# Interface mutations in a minibinder against a DUF2293 domain-containing protein

The target is a DUF2293 domain-containing protein from Alphaproteobacteria.

Target sequence: MPRRQDIEEALRHLAPNIPDHESAVVADHALDSRGLRTASPEEAAWLSLVSYVRHVMTDYDDLLAEGYDVDSARFFVVDDMNEVLEGWGARRRVSGEEREV

Starting binder sequence: SEEERRKIARIVRFIRRFFRRYARAMREAGVDVAEPLEELLEVAYRIALERPGGREALPRFINEFVSAMSAGKPASEVLARLAAVLREALR

Structure prediction before any mutation:
Amino acid sequence: MPRRQDIEEALRHLAPNIPDHESAVVADHALDSRGLRTASPEEAAWLSLVSYVRHVMTDYDDLLAEGYDVDSARFFVVDDMNEVLEGWGARRRVSGEEREV
Amino acid sequence: SEEERRKIARIVRFIRRFFRRYARAMREAGVDVAEPLEELLEVAYRIALERPGGREALPRFINEFVSAMSAGKPASEVLARLAAVLREALR
């Protein structure tokens, strides 16, 4: 499947040290998300990576449950997200404005 | 409870970091808001710790800050909106 291979290659470039399990989960999300069907493999990989880190590696969902709106919760977790991304070798960073996919 | 106090302290620490970042940006634009922001945050923290149901003020406080900041409102309006949230919480 050429698109999956392109997404996986983009992930290796975007986050060279991402563990294999997380890479596979992110690639699956990038392929399954309806919001990413027309995105380039690079954009699909990035936004799926951002989505995974936000929901799985931070308190984002808990903050929403506690009454913080989406914009506030996104900004609260930016530093935590960028710490994860840095640990995975990413040079690109999030600002908290990245759309949901 | 101790768990609740730890959550409140963590949230206030995050808000303080955002306020300092915002205050730095405003100072580069010639507007000094660091002291009034810190004063407002200290009130919000006290409400959250000391009043029954007061921890509900923190989401309202930061949601209002982020909304006004993201909309590009002047610093005076940002401060006024935050003060209004706290005034409501103290009612």

All structures and outcomes described here are computed predictions, not measurements.

## 1. R17→Q and N63→I

The binder carrying R17→Q and N63→I ranks worse than the starting design, which remains the parent. In the parent, R17 on helix 1 forms a salt bridge with target D79, while N63 on helix 3 hydrogen-bonds to target S72 and the backbone of G67 and D69. The variant cannot be placed reliably on the target. Isoleucine's side chain cannot form those bonds, but this trial does not separate the two mutations.

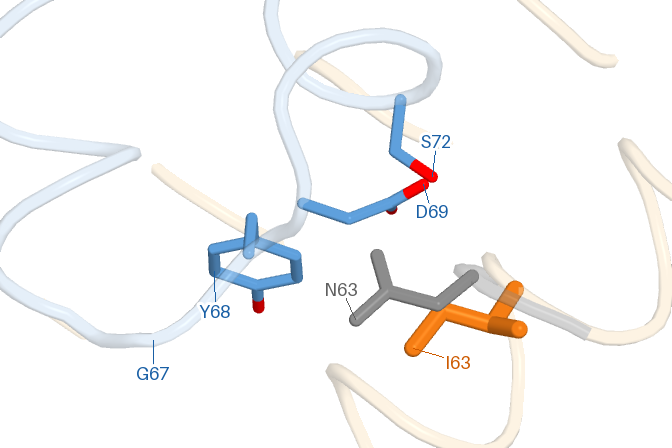
N63→I beside target G67, Y68, D69 and S72, with the old side chain gray, the new one orange and target residues blue. In every panel, a dashed line is a polar contact in that particular model; the discussion ignores those that don't recur across predictions.

## 2. F14→V and R17→Q

Combining F14→V with R17→Q gives a design that ranks better and becomes the parent. On helix 1, V14 keeps the phenylalanine's hydrophobic contact with target F76, while Q17 gives up the salt bridge to target D79 and finds no stable partner. These contacts do not explain the gain, and neither mutation can be credited alone. The tolerance of Q17 here does suggest that N63→I was the liability in trial 1.

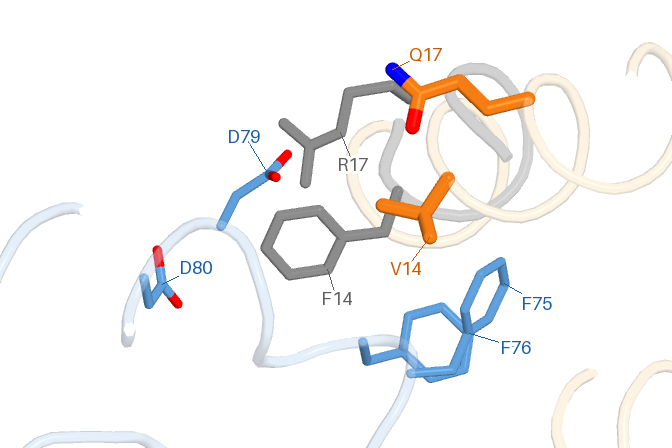
F14→V and R17→Q with target F75, F76, D79 and D80.

## 3. V14→L

V14→L leaves the rank about the same, and the parent keeps valine. Both aliphatic side chains rest against target F76, so the extra carbon appears to add little. Elsewhere, binder K7 loses its salt bridge with target E66.

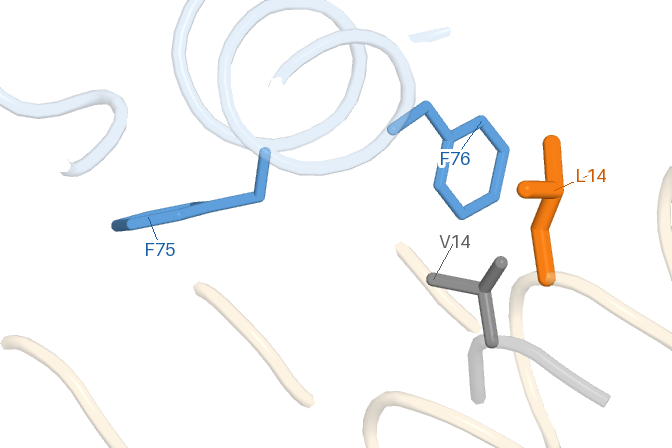
V14→L near target F75 and F76.

## 4. L58→Y and P59→D

With L58→Y and P59→D, the binder is far inferior by the score, and both are discarded. On the parent's helix 3, L58 only grazes target Y68, while P59 lies against target G67 and Y68. The variant has no dependable binding geometry. Aspartate may be repelled by nearby target E66, or tyrosine may crowd the loop, but their effects are not separated.

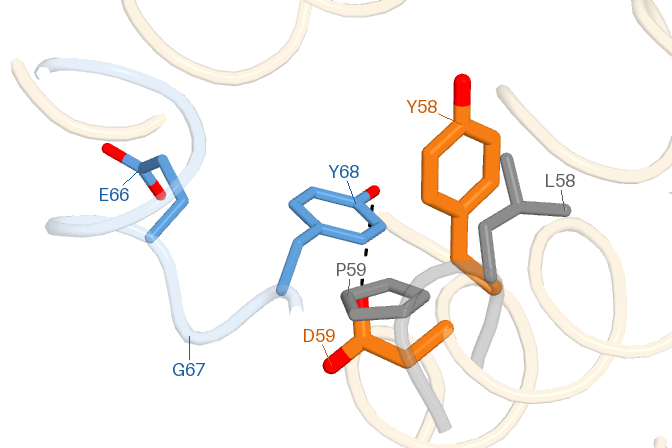
L58→Y and P59→D with target E66, G67 and Y68.

## 5. P59→R

The P59→R variant ranks about level with the parent and is not kept. Arginine retains proline's contacts with target G67 and Y68, and also reaches target E66, hydrogen-bonding to its backbone. The cost of ordering a long, flexible side chain may offset that bond. Binder I62 also loses contact with target F76.

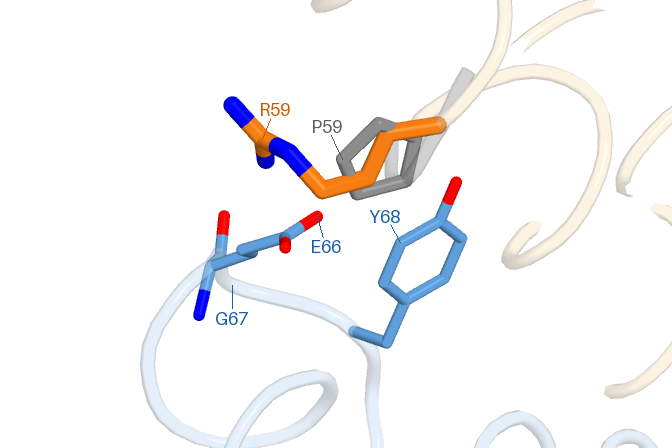
P59→R beside target E66, G67 and Y68.

## 6. R10→H

R10→H makes no appreciable difference to the rank, so the parent stands. In this parent, R10 on helix 1 pairs with target D80, whereas histidine makes no persistent contact. That salt bridge seems dispensable, as charge pairs competing with water often are.

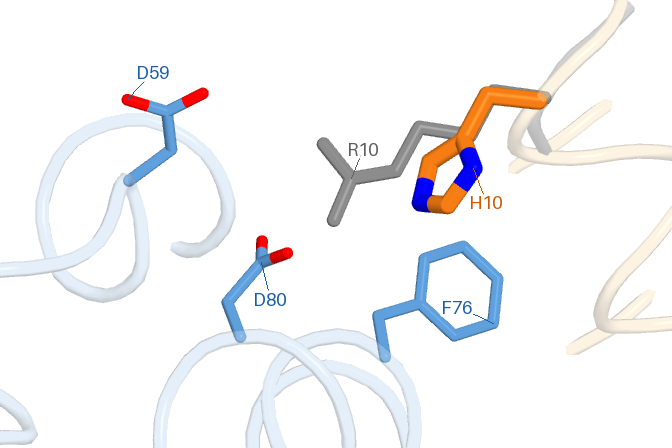
R10→H with target D59, F76 and D80.

## 7. P59→F

P59→F ranks far worse and is dropped. Proline fits against target G67 and Y68, but with phenylalanine no convincing complex is predicted. Since arginine is tolerated, size alone is an unlikely cause. A rigid aromatic ring may be unable to bend clear of the loop as a flexible chain can.

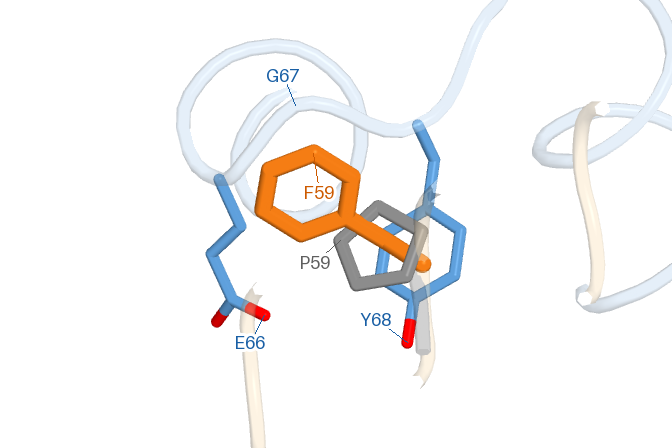
P59→F near target E66, G67 and Y68.

## 8. P59→A

By the score, P59→A is superior, and it passes into the parent. Alanine keeps the contact with target Y68 and gives up the one with G67, so added contacts do not account for the gain. Alanine favors helices and restores the backbone NH that proline lacks, which may steady helix 3 without crowding the target loop.

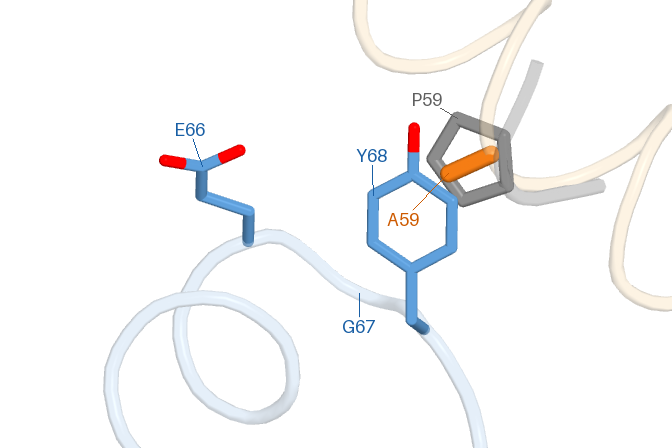
P59→A with target E66, G67 and Y68.

## 9. F18→M and A59→W

Together, F18→M and A59→W rank far worse, leaving the parent unchanged. On helix 1, M18 meets target F75 as F18 does. W59 keeps alanine's contact with target Y68 and adds contact with G67 and a hydrogen bond to the E66 backbone, but binder I11 loses target Y68. The bulky ring may distort the fit, consistent with trial 7, although a cost from methionine cannot be excluded.

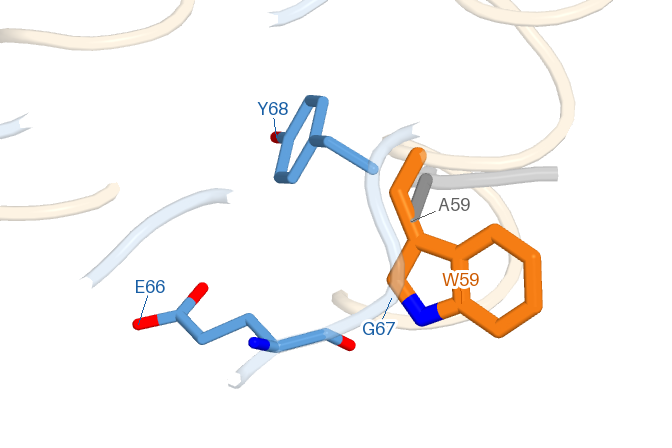
A59→W beside target E66, G67 and Y68.

## 10. I62→R

I62→R yields a far inferior design by the score and is not retained. From helix 3, isoleucine touches the rings of target Y68 and F76, while the arginine variant has no reliably modelled position. A long, charged side chain is probably hard to bury against this aromatic surface.

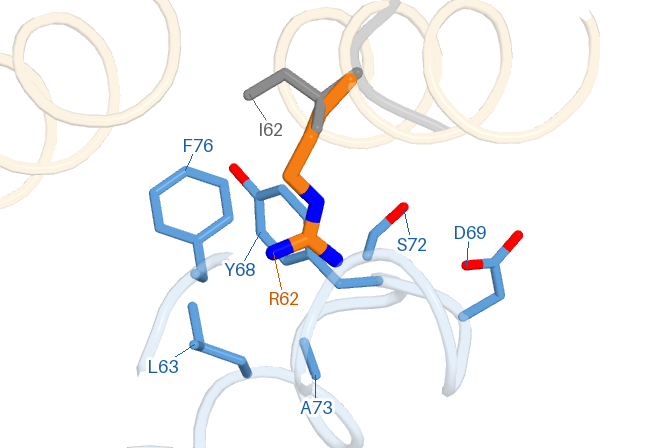
I62→R, overlaid on the parent's pose, with target L63, Y68, D69, S72, A73 and F76.

## 11. N63→Y

The binder ranks far worse with N63→Y, and asparagine stays. N63 nestles against target Y68 and D69 while hydrogen-bonding to target S72 and the G67 and D69 backbone. The tyrosine variant's placement is uncertain. A compact amide can both donate and accept hydrogen bonds at close range, a geometry that tyrosine's distant hydroxyl is unlikely to reproduce.

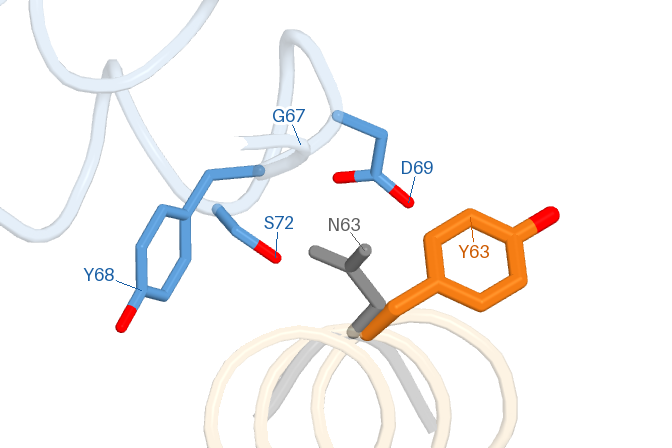
N63→Y, overlaid on the parent's pose, with target G67, Y68, D69 and S72.

## 12. N63→I

On its own, N63→I ranks far worse and is set aside. No trustworthy interface is predicted in place of asparagine's bonds to target G67, D69 and S72. Isoleucine is similar in size but branched and nonpolar, which points to lost hydrogen bonding and supports the reading of trial 1.

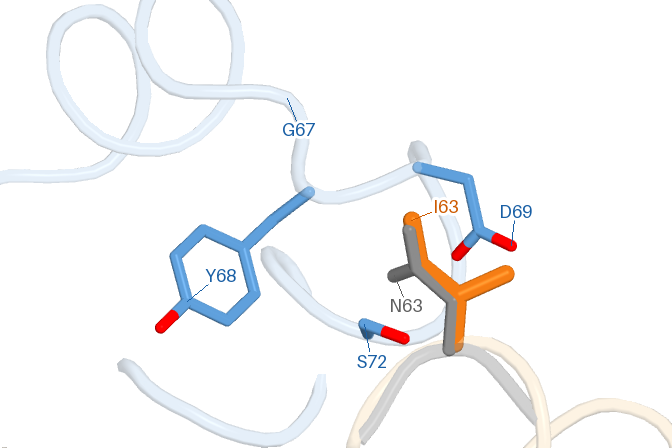
N63→I, superposed on the parent's pose, with target G67, Y68, D69 and S72.

## 13. N63→F

N63→F is far inferior to the parent by the score and is rejected. The variant does not settle into a credible complex, and a phenyl ring offers no substitute for asparagine's bonds to the target loop and S72. Tyrosine, isoleucine and phenylalanine all remove the amide, the likely common cause of their poor ranks.

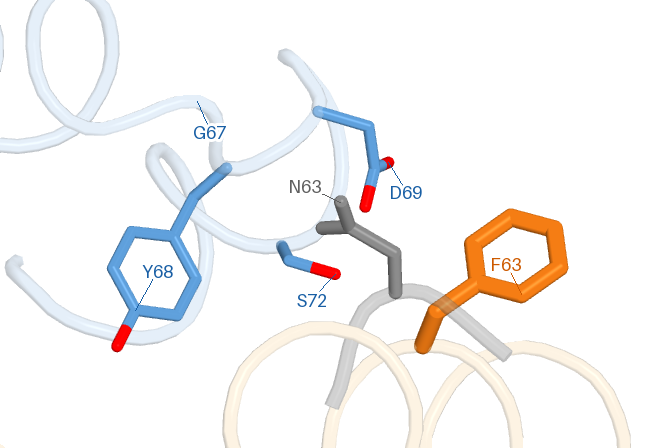
N63→F near target G67, Y68, D69 and S72.

## 14. I62→G

I62→G ranks far better, and this variant becomes the parent. Where isoleucine presses against target Y68 and F76, glycine only brushes Y68, S72 and F76. Contacts also shift on helix 1: binder K7 gains packing against target E66, and binder I11 trades target F76 for L63 and E66. Removing the side chain may let the helices seat more closely, outweighing glycine's usual cost in a helix. Limited room here would also fit the outcome with arginine.

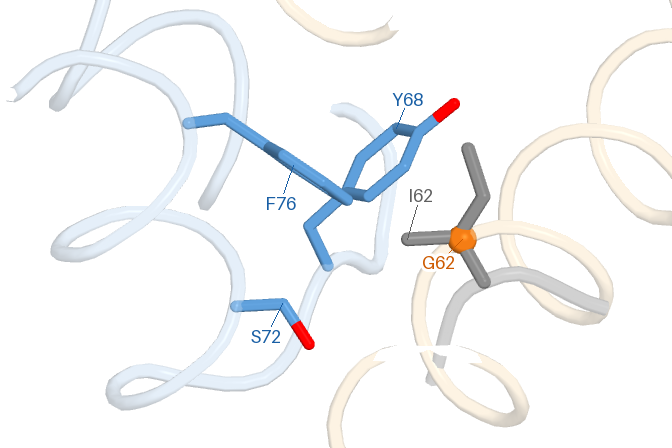
I62→G with target Y68, S72 and F76.

## 15. R10→N

With R10→N the design is comparable by the score, and the parent retains arginine. R10 now forms salt bridges with target D59 and D62, which asparagine replaces with a hydrogen bond to D59. Binder K7 also loses its packing against target E66. As with histidine, the positive charge at position 10 appears unnecessary.

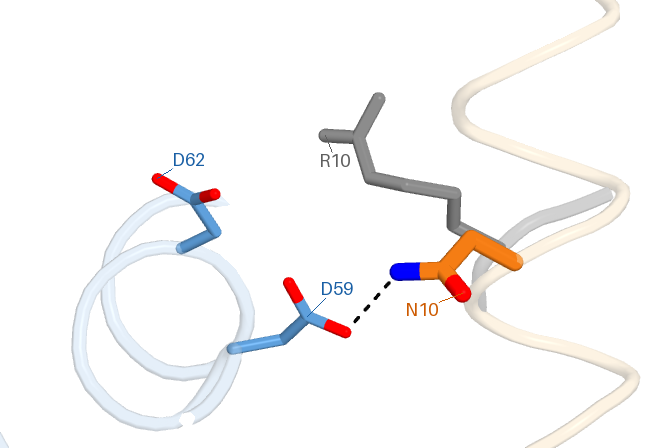
R10→N beside target D59 and D62.

## 16. I11→L and F18→S

The pair I11→L and F18→S ranks about the same as the parent and is not adopted. On helix 1, L11 keeps target L63 and E66 but loses Y68. S18 still touches target F75 and F76 and adds a hydrogen bond to the F75 backbone. Binder R21 also bonds to that backbone and gains contact with target F75 and V78, perhaps using space the ring vacates. Meanwhile, binder K7 loses its packing against target E66, and binder L58 its backbone hydrogen bond to target Y68. These gains and losses may cancel.

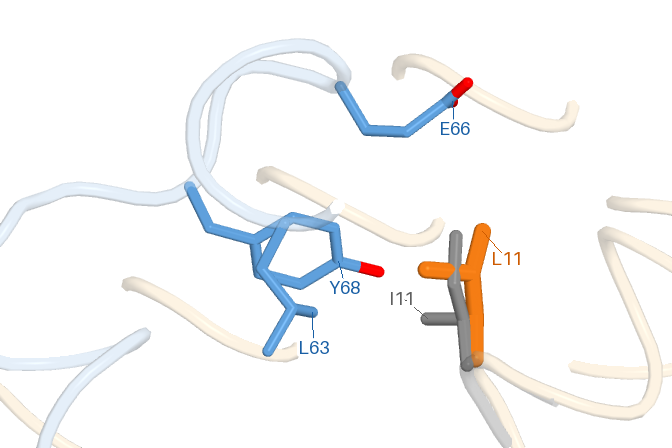
I11→L with target L63, E66 and Y68.

## Final design and interface preferences

The best design is that of trial 14, which carries F14→V, R17→Q, P59→A and I62→G. It ranks far better than the start, and its interface is predicted with confidence.

Final binder sequence: SEEERRKIARIVRVIRQFFRRYARAMREAGVDVAEPLEELLEVAYRIALERPGGREALARFGNEFVSAMSAGKPASEVLARLAAVLREALR

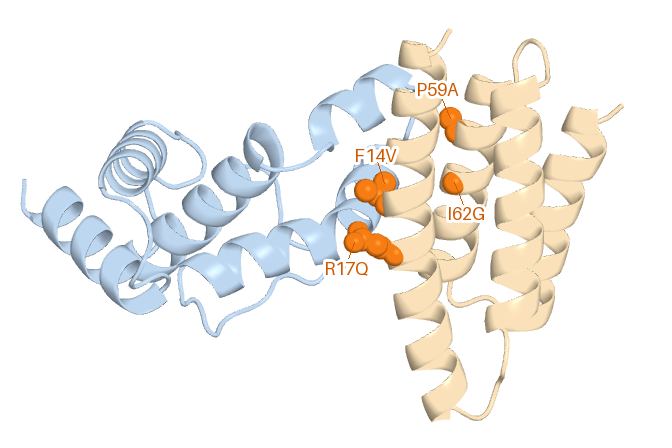
The final complex, with the target pale blue, the binder pale orange and side chains that differ from the start as orange spheres.

The predictions favor a binder that covers target L63, Y68, F75 and F76 with nonpolar side chains, here I11, V14, I15 and F18 on helix 1 and A59, V66 and M69 on helix 3. Valine and leucine serve about equally at position 14, and serine is tolerated at 18 alongside L11. Around this patch, binder K7, R10, R13, R21 and R55 form salt bridges with the target's acidic residues, and Q17 hydrogen-bonds to target D80, although the charge at position 10 appears optional.

The sharpest predicted preferences lie on binder helix 3: asparagine at 63 to hydrogen-bond with the target loop and S72, glycine at 62 where target Y68 and F76 come close, and alanine at 59. The predictions disfavor aromatic or nonpolar replacements at 63, arginine at 62 and aromatic rings at 59. Aspartate at 59 is also suspect, though it appears only together with L58→Y.